Researcher: How does a small protein grip a surface where greasy side chains lie among lysines and arginines, without stranding those charges away from water? The target is the ribonuclease P protein component from Candidatus Nealsonbacteria, and the binder is a 70-residue minibinder.

Target: MPKENRLSKEKDFERVFAGGKSFKEKKIVLKKAENNLDFSRFGFIVGKRVSLKAVERNRIKRKMRESAKTNNLKKGYDAVVIALPGIKEDEIENDMRMLFKKSRMFKNEENINSSN

Starting binder: SMTFEEFVKYVRKNSKKIVKKARKGNLSFSLGGYDFDVDFGGASASSEEEIIALIEFIAAFALKVIEEDQ

Computed backbone of the complex, before any changes:
């Protein structure tokens, strides 16, 4: 790749942020942007402000990651999922489902309507 | 903890090591007092440059969202 086609520091990151869309459900944020791949990629982020205990942060990340493993998600997107302070672990599955609905990440809208 | 600019320099200097970890399905790092876990869903076909761009995108976006929520 020519270097002028690679991400630079400020200008390219600003373009990516401006081109990406953000969605929020309670204490979970998702931002996505199209990639040119035949699969999607996910980043999961849990900061120390959510919990000082690494075990708890890793458990939250696993629950968010498990919600993204369904084969009912669209391909061709890069997405970042961020847990904010105050997140409730027993609500993560439902909150992630609502995020995927809001962000139009589901392949089949029928699954959303039927499963509630 | 690193600033975002220090993180970008670190990632670009260590790109082969970082890409290797990312392709194994779990790259973890700390930036600005936050822990990051990048999961590419088993996607090993991405070029080194594409993986680096995604990591930098994730880090920049995450810091901005966290700052807004403080």
């Amino acid at each position: 790749m020519p270097k002028e086609n690679r991400l630079s520091k400020e200008k390219d990151f600003e373009r990516v942020f401006a081109g990406g869309k953000s969605f929020k459900e309670k204490k979970i944020v998702l931002k996505k942007a199209e990639n040119n791949l035949d699969f999607s990629r996910f980043g999961f982020i849990v900061g120390k402000r959510v919990s000082l205990k690494a075990v708890e942060r890793n458990r939250i990340k696993r629950k968010m990651r498990e919600s993204a493993k369904t084969n009912n998600l669209k391909k061709g997107y890069d997405a970042v999922v961020i847990a904010l302070p105050g997140i409730k672990e027993d609500e993560i599955e439902n909150d992630m489902r609502m995020l995927f609905k809001k962000s139009r990440m589901f392949k089949n809208e029928e699954n959303i309507n039927s499963s509630n | 903890s690193m600033t975002f600019e220090e993180f970008v320099k670190y990632v670009r200097k260590n790109s082969k090591k970082i890409v290797k970890k990312a392709r194994k399905g779990n790259l973890s790092f700390s930036l600005g007092g936050y822990d990051f876990d990048v999961d590419f869903g088993g996607a090993s076909a991405s070029s080194e440059e594409e993986i680096i761009a995604l990591i930098e995108f994730i880090a920049a976006f995450a810091l901005k969202v966290i700052e807004e929520d403080q």

Modeller: All structures and outcomes here are computed predictions, not measurements. Each trial makes swaps in the template, the best design so far, and is compared with it.

Researcher: Does S46D in a loop, with A53Y in helix 2, improve binding?

Modeller: No; predicted binding is about the same. Neither design docks convincingly, so there are no contacts to interpret. The starting binder remains the template.

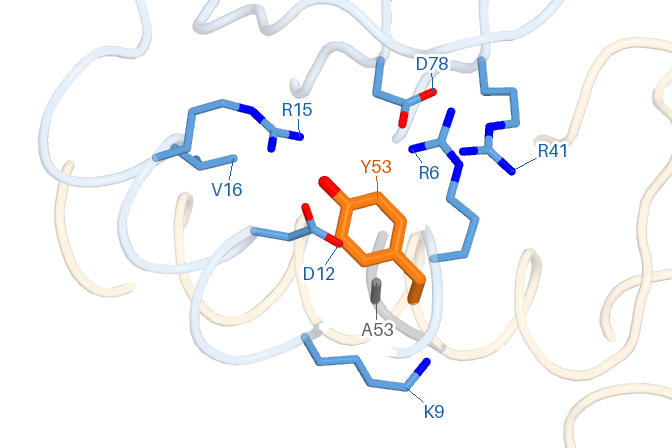
A53Y near target Arg15 and Arg41, with the old side chain gray, the new one orange and target residues blue. The close-ups each come from a single predicted structure, whose polar contacts are dashed; a bond that most other predictions lack is treated as absent in the text.

Researcher: Evaluate the effect of F61W and V65W, both in helix 2, on affinity.

Modeller: No discernible effect is predicted. A pose does emerge, with binder Trp61 against target residues including Phe17 and Val80, and binder Trp65 against target Val29, Lys31 and Ile82. The large rings find nonpolar surface, but neither is kept.

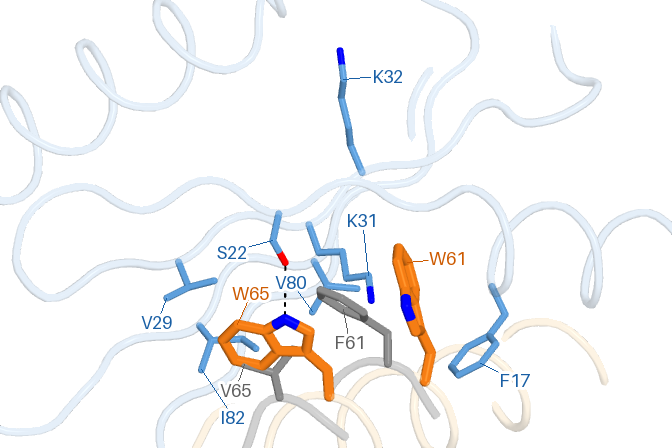
F61W and V65W near target Phe17, Lys31, Val80 and Ile82.

Researcher: Gain, loss or no change from F36L in strand 2, F61W, and Q70L at the binder's end?

Modeller: A predicted loss. With no reliable pose before or after, contacts cannot explain it.

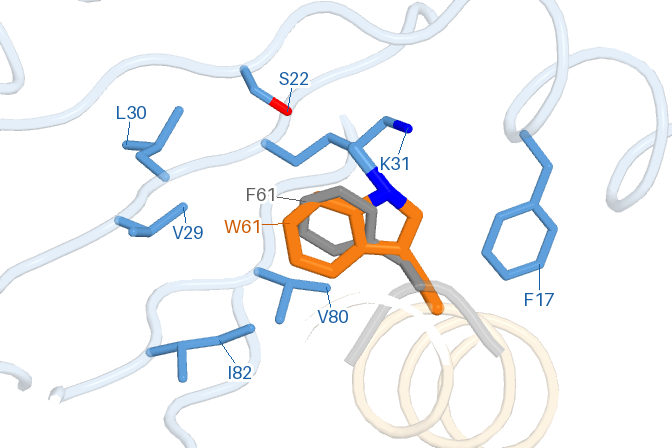
F61W near target Phe17, Lys31 and Val80.

Researcher: With A53M and F61D, should we expect the binder to improve?

Modeller: No, expect no meaningful change. Trading a ring for a charge is drastic, but both designs lack a settled pose, so this says little about position 61.

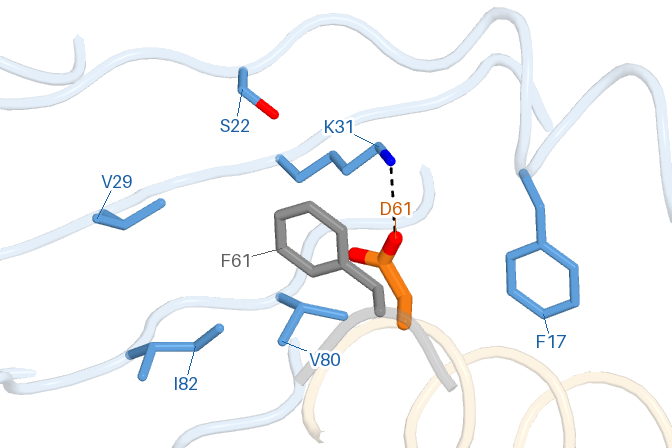
F61D near target Phe17, Lys31 and Val80.

Researcher: What's the effect of A45S in a loop, with L54F and A60K in helix 2?

Modeller: Positive, by prediction, and this becomes the template. A defined pose appears: binder Phe54 rests against target Arg41 and Asp78, binder Lys60 forms a salt bridge with target Glu14, and binder Ser45 grazes target Phe39. A ring against arginine and a matched charge pair could both anchor the helix, but no swap is isolated.

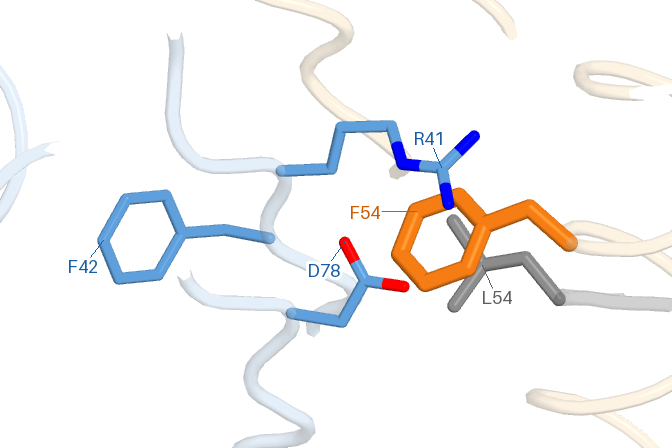
L54F near target Arg41, Phe42 and Asp78.

Researcher: Is F54Y with F57T, along the same helix, an improvement?

Modeller: No; modelled binding is neither better nor worse, and the template stays. Binder Tyr54 keeps the ring's contacts and adds a hydrogen bond to target Arg41's backbone, while binder Glu50 loses its own bond to that residue. The smaller Thr57 keeps target Phe17 but gives up Phe13. Gains and losses may cancel.

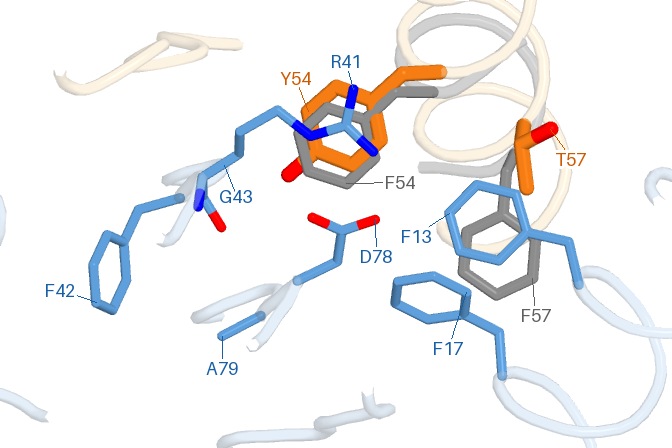
F54Y and F57T near target Phe13, Phe17 and Arg41.

Researcher: How do F36M and D69N, the latter at the end of helix 2, affect affinity?

Modeller: Computed affinity hardly moves, so neither is kept. Binder Met36 covers target Ile45 as phenylalanine does, suggesting another greasy side chain can serve. Position 69 loosens against target Leu84, and binder Phe57 loses target Phe17.

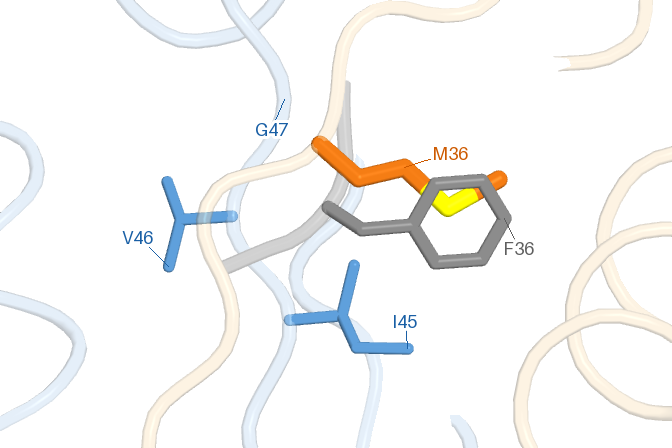
F36M near target Ile45, with the old binder overlaid on the new pose.

Researcher: Gain, loss or no change from A62Q and V65T in helix 2?

Modeller: A large predicted loss. In the template, binder Ala62 lies against target Ile45, and binder Val65 against target Ile82; the variant has no dependable pose. Polar groups probably suit these isoleucines poorly, and glutamine may also be too bulky.

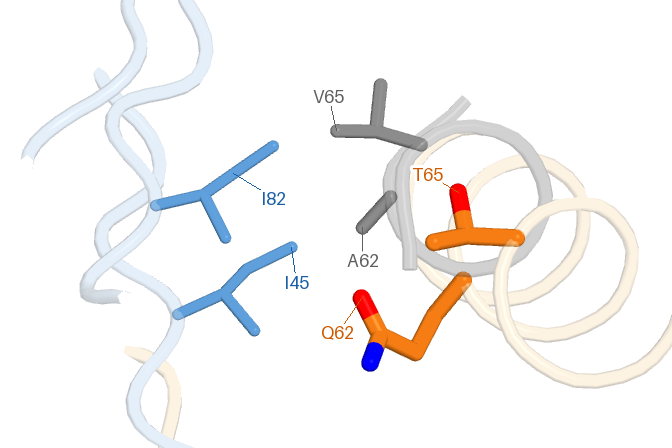
A62Q and V65T near target Ile45 and Ile82.

Researcher: If we introduce R12A in helix 1 with D69N, should the binder improve?

Modeller: Yes, improvement is expected, and both swaps enter the template. Position 12 has no lasting target contact either way, while position 69 moves from target Leu84 to Val29. Binder Ala43 and Ile66 gain target Phe39 and Ile82 respectively, though binder Glu50 loses its hydrogen bond to target Arg41. The added packing may help, but D69N brings no gain alongside F36M, so it cannot take sole credit.

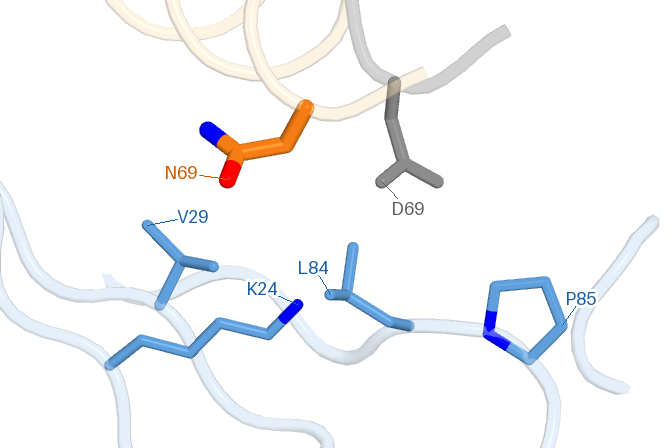
D69N near target Val29 and Leu84.

Researcher: Briefly, what's the effect of F61I and E68L in helix 2?

Modeller: Strongly negative in the prediction. Binder Phe61 spans target Phe17, Lys31 and Val80, whereas isoleucine reaches only Phe17. Binder Leu68 loses the glutamate's faint contacts. The broad ring probably bridges the target's helix and sheet in a way isoleucine cannot, though both swaps may contribute.

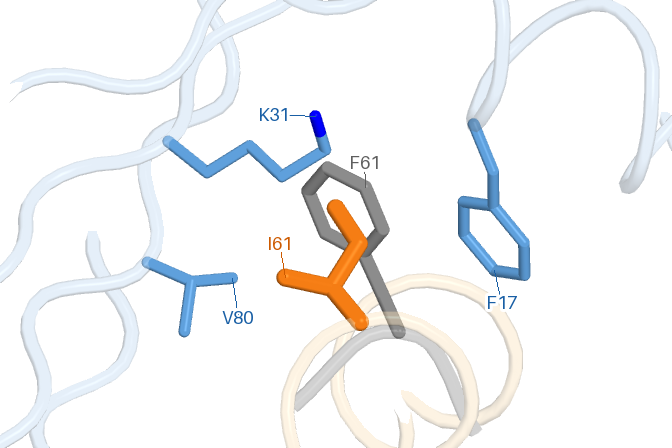
F61I near target Phe17, Lys31 and Val80.

Researcher: Does the loop swap G41D, with F61R and A62V, improve binding?

Modeller: No, a severe regression is predicted. The binder sits differently, its Asp41 pairing with target Lys3. Binder Arg61 keeps only target Phe17, and binder Val62 only target Ile45. Both lose target Val80, and the new salt bridge apparently cannot make up for that packing.

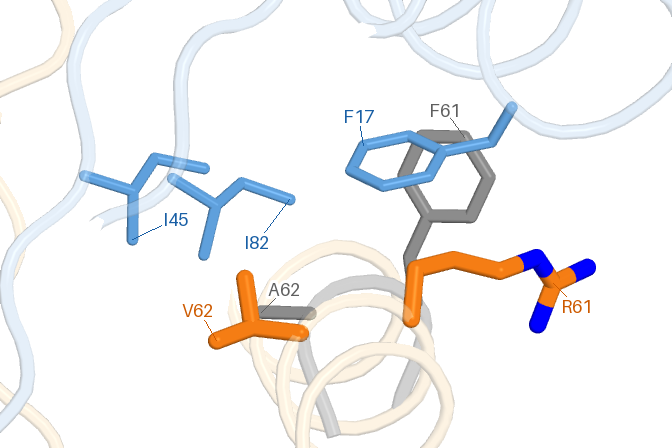
F61R and A62V near target Phe17 and Ile45, with the old binder overlaid on the new pose.

Researcher: Evaluate N26K in strand 1 with A43V in a loop.

Modeller: No discernible effect on predicted affinity, and the template stands. In a changed pose, position 26 loses its brush with target Arg65, and position 43 leaves target Phe39 to skim Ser8. Neither old contact seems essential.

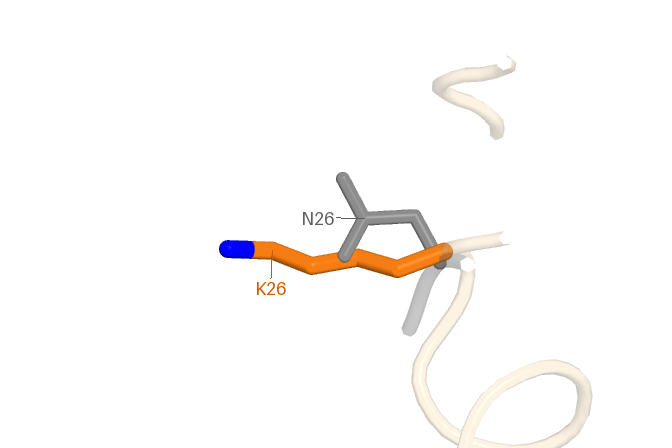
N26K, with the old binder overlaid on the new pose and no target residue close enough to draw.

Researcher: Gain, loss or no change from the loop swaps G33N and G42A?

Modeller: A large predicted gain, giving a new template. Binder Asn33 keeps the backbone hydrogen bond with target Lys48 and adds packing against it. Binder Ala42 meets target Phe39, where glycine has no stable contact, and binder Glu68 settles onto target Phe17. Replacing flexible glycines may also steady the loops flanking strand 2.

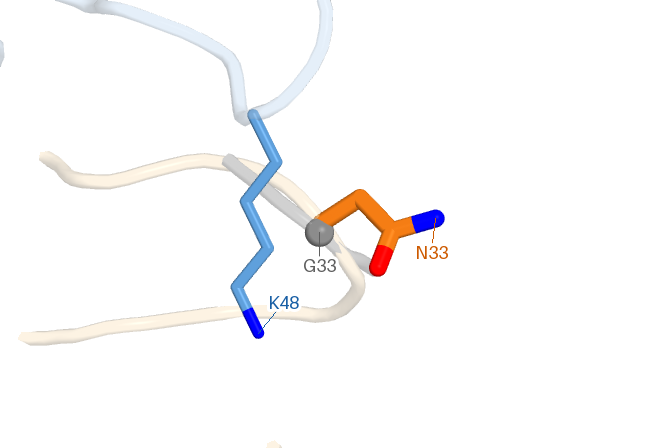
G33N near target Lys48.

Researcher: Should we expect improvement from D39E in strand 2, with A43V and A53G?

Modeller: No, expect a steep decline. Binder Glu39 keeps the backbone bond to target Phe42, adding contact with Phe44 and a salt bridge to Arg65. Positions 43 and 53 make no steady contact either way. However, binder Val65 loses target Lys31 and Val80, and binder Asn69 loses target Val29, which may outweigh the additions.

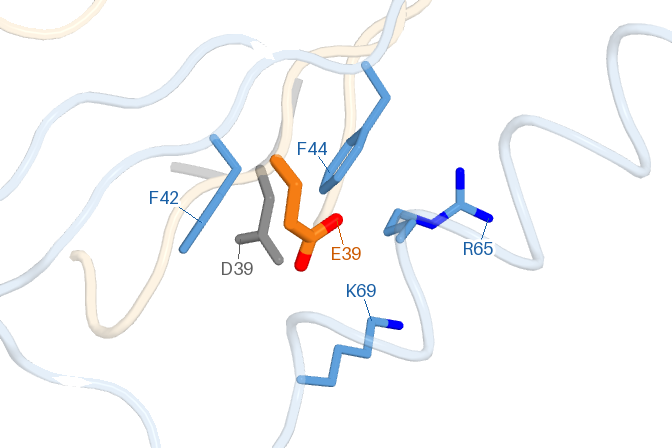
D39E near target Phe42, Phe44 and Arg65.

Researcher: What do N26K and D39E do to binding?

Modeller: Negative, and the predicted drop is large. The template's Asp39 pairs backbones with target Phe42, and its Asn26 brushes target Arg65. The variant cannot be placed reliably, leaving the cause unclear.

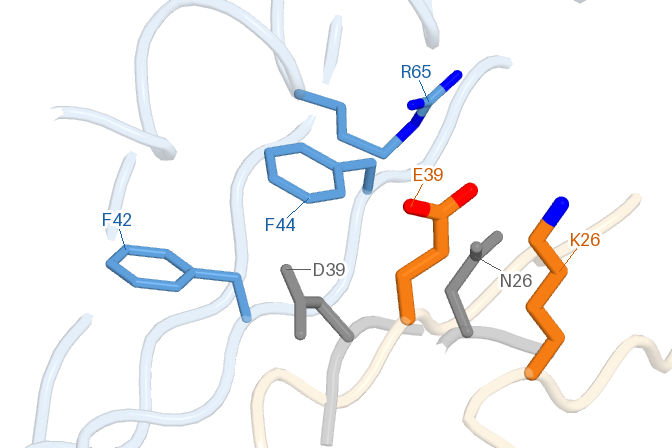
D39E and N26K, with target Phe42, Phe44 and Arg65.

Researcher: Does D39E with A42G represent an improvement?

Modeller: No, a predicted regression. The pose changes: binder Glu39 forms salt bridges with target Arg6 and Arg65, and its backbone partner switches from Phe42 to Phe44. Binder Gly42 loses target Phe39. The longer acid may favor a different strand alignment.

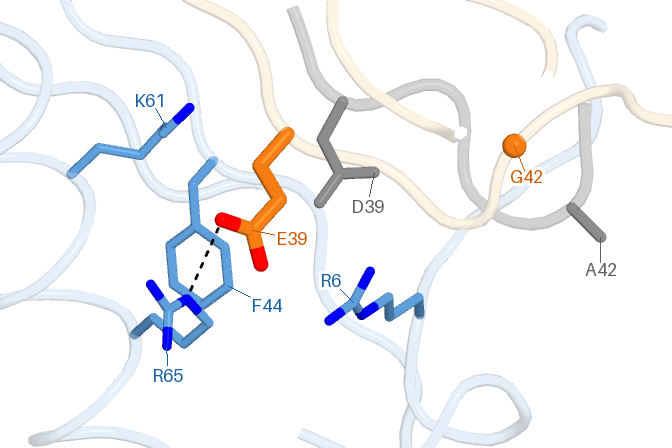
D39E and A42G with target Arg6, Phe44 and Arg65, the old binder overlaid on the new pose.

Researcher: Evaluate the effect of N33G and F54S on affinity.

Modeller: Modelled affinity is essentially unchanged, so the template stays. Binder Gly33 retains the backbone bond to target Lys48. Binder Ser54 hydrogen-bonds to target Arg41, and binder Ile58 takes over target Asp78, though binder Asp35 loses target Lys61. Neither replaced side chain appears indispensable.

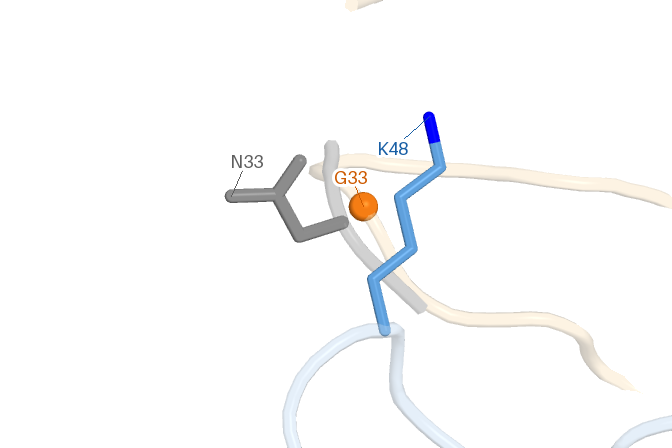
N33G near target Lys48.

Researcher: Gain, loss or no change from D39E with A53G?

Modeller: A heavy predicted loss. Binder Glu39 again reaches target Arg65, but the pose shifts, and binder Phe57, Lys60 and Lys64 lose target Val16, Phe13 and Phe17 respectively. Position 53 has no steady contact, although glycine could weaken the helix. Every variant containing D39E fares worse, which implicates it without isolating it.

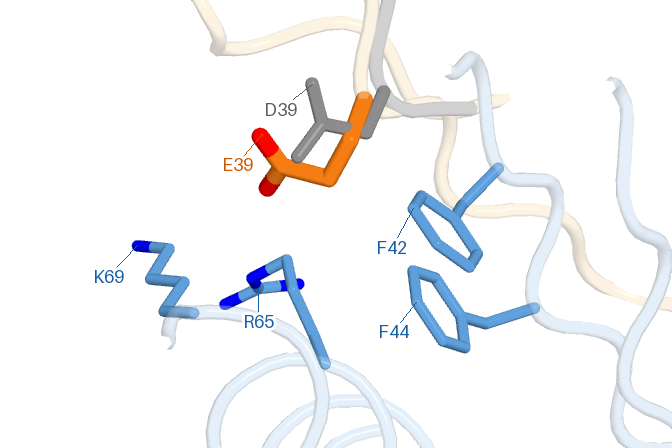
D39E near target Phe42, Phe44 and Arg65.

Researcher: Which design is best overall?

Modeller: The template carrying R12A, G33N, G42A, A45S, L54F, A60K and D69N. It is predicted to bind far better than the start, with a confidently modelled interface.

Final binder: SMTFEEFVKYVAKNSKKIVKKARKGNLSFSLGNYDFDVDFGAASSSSEEEIIAFIEFIAKFALKVIEENQ

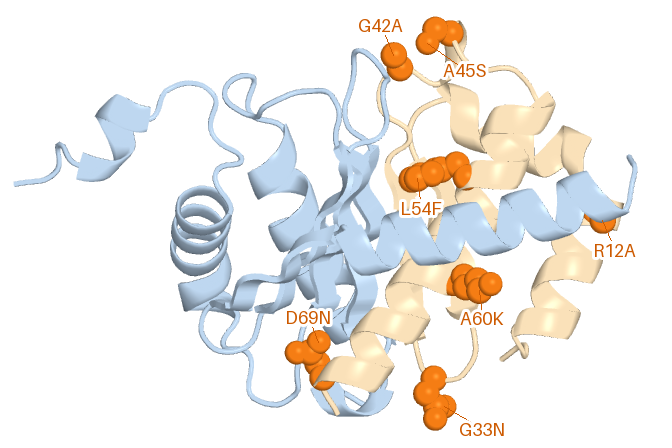
The final complex, with the target pale blue, the binder pale orange and side chains that differ from the start as orange spheres.

Researcher: What does this target want from a binder?

Modeller: The predictions favor a paired strand beside a nonpolar helix face. Binder residues 33, 35, 37 and 39 make backbone hydrogen bonds with target Lys48, Val46, Phe44 and Phe42 respectively. Binder Asp35 and Asp37 offer acids to target Arg57 and Arg65, while Tyr34 and Phe36 on the binder cover target Ile45.

On the helix, they favor aromatic Phe61, small Ala62, and aliphatic Val65 and Ile66, together covering target Phe13, Phe17, Ile45, Val80 and Ile82. A binder lysine meets target Glu14, in the final pose Lys64. Binder Ala42 suits target Phe39, and positions 33 and 54 seem tolerant.

Although the swaps come in combinations, the predictions argue against losing the ring at 61, polar side chains at 62 and 65, glycine at 53 and glutamate at 39. An extra salt bridge appears a poor trade when the helix loses its packing.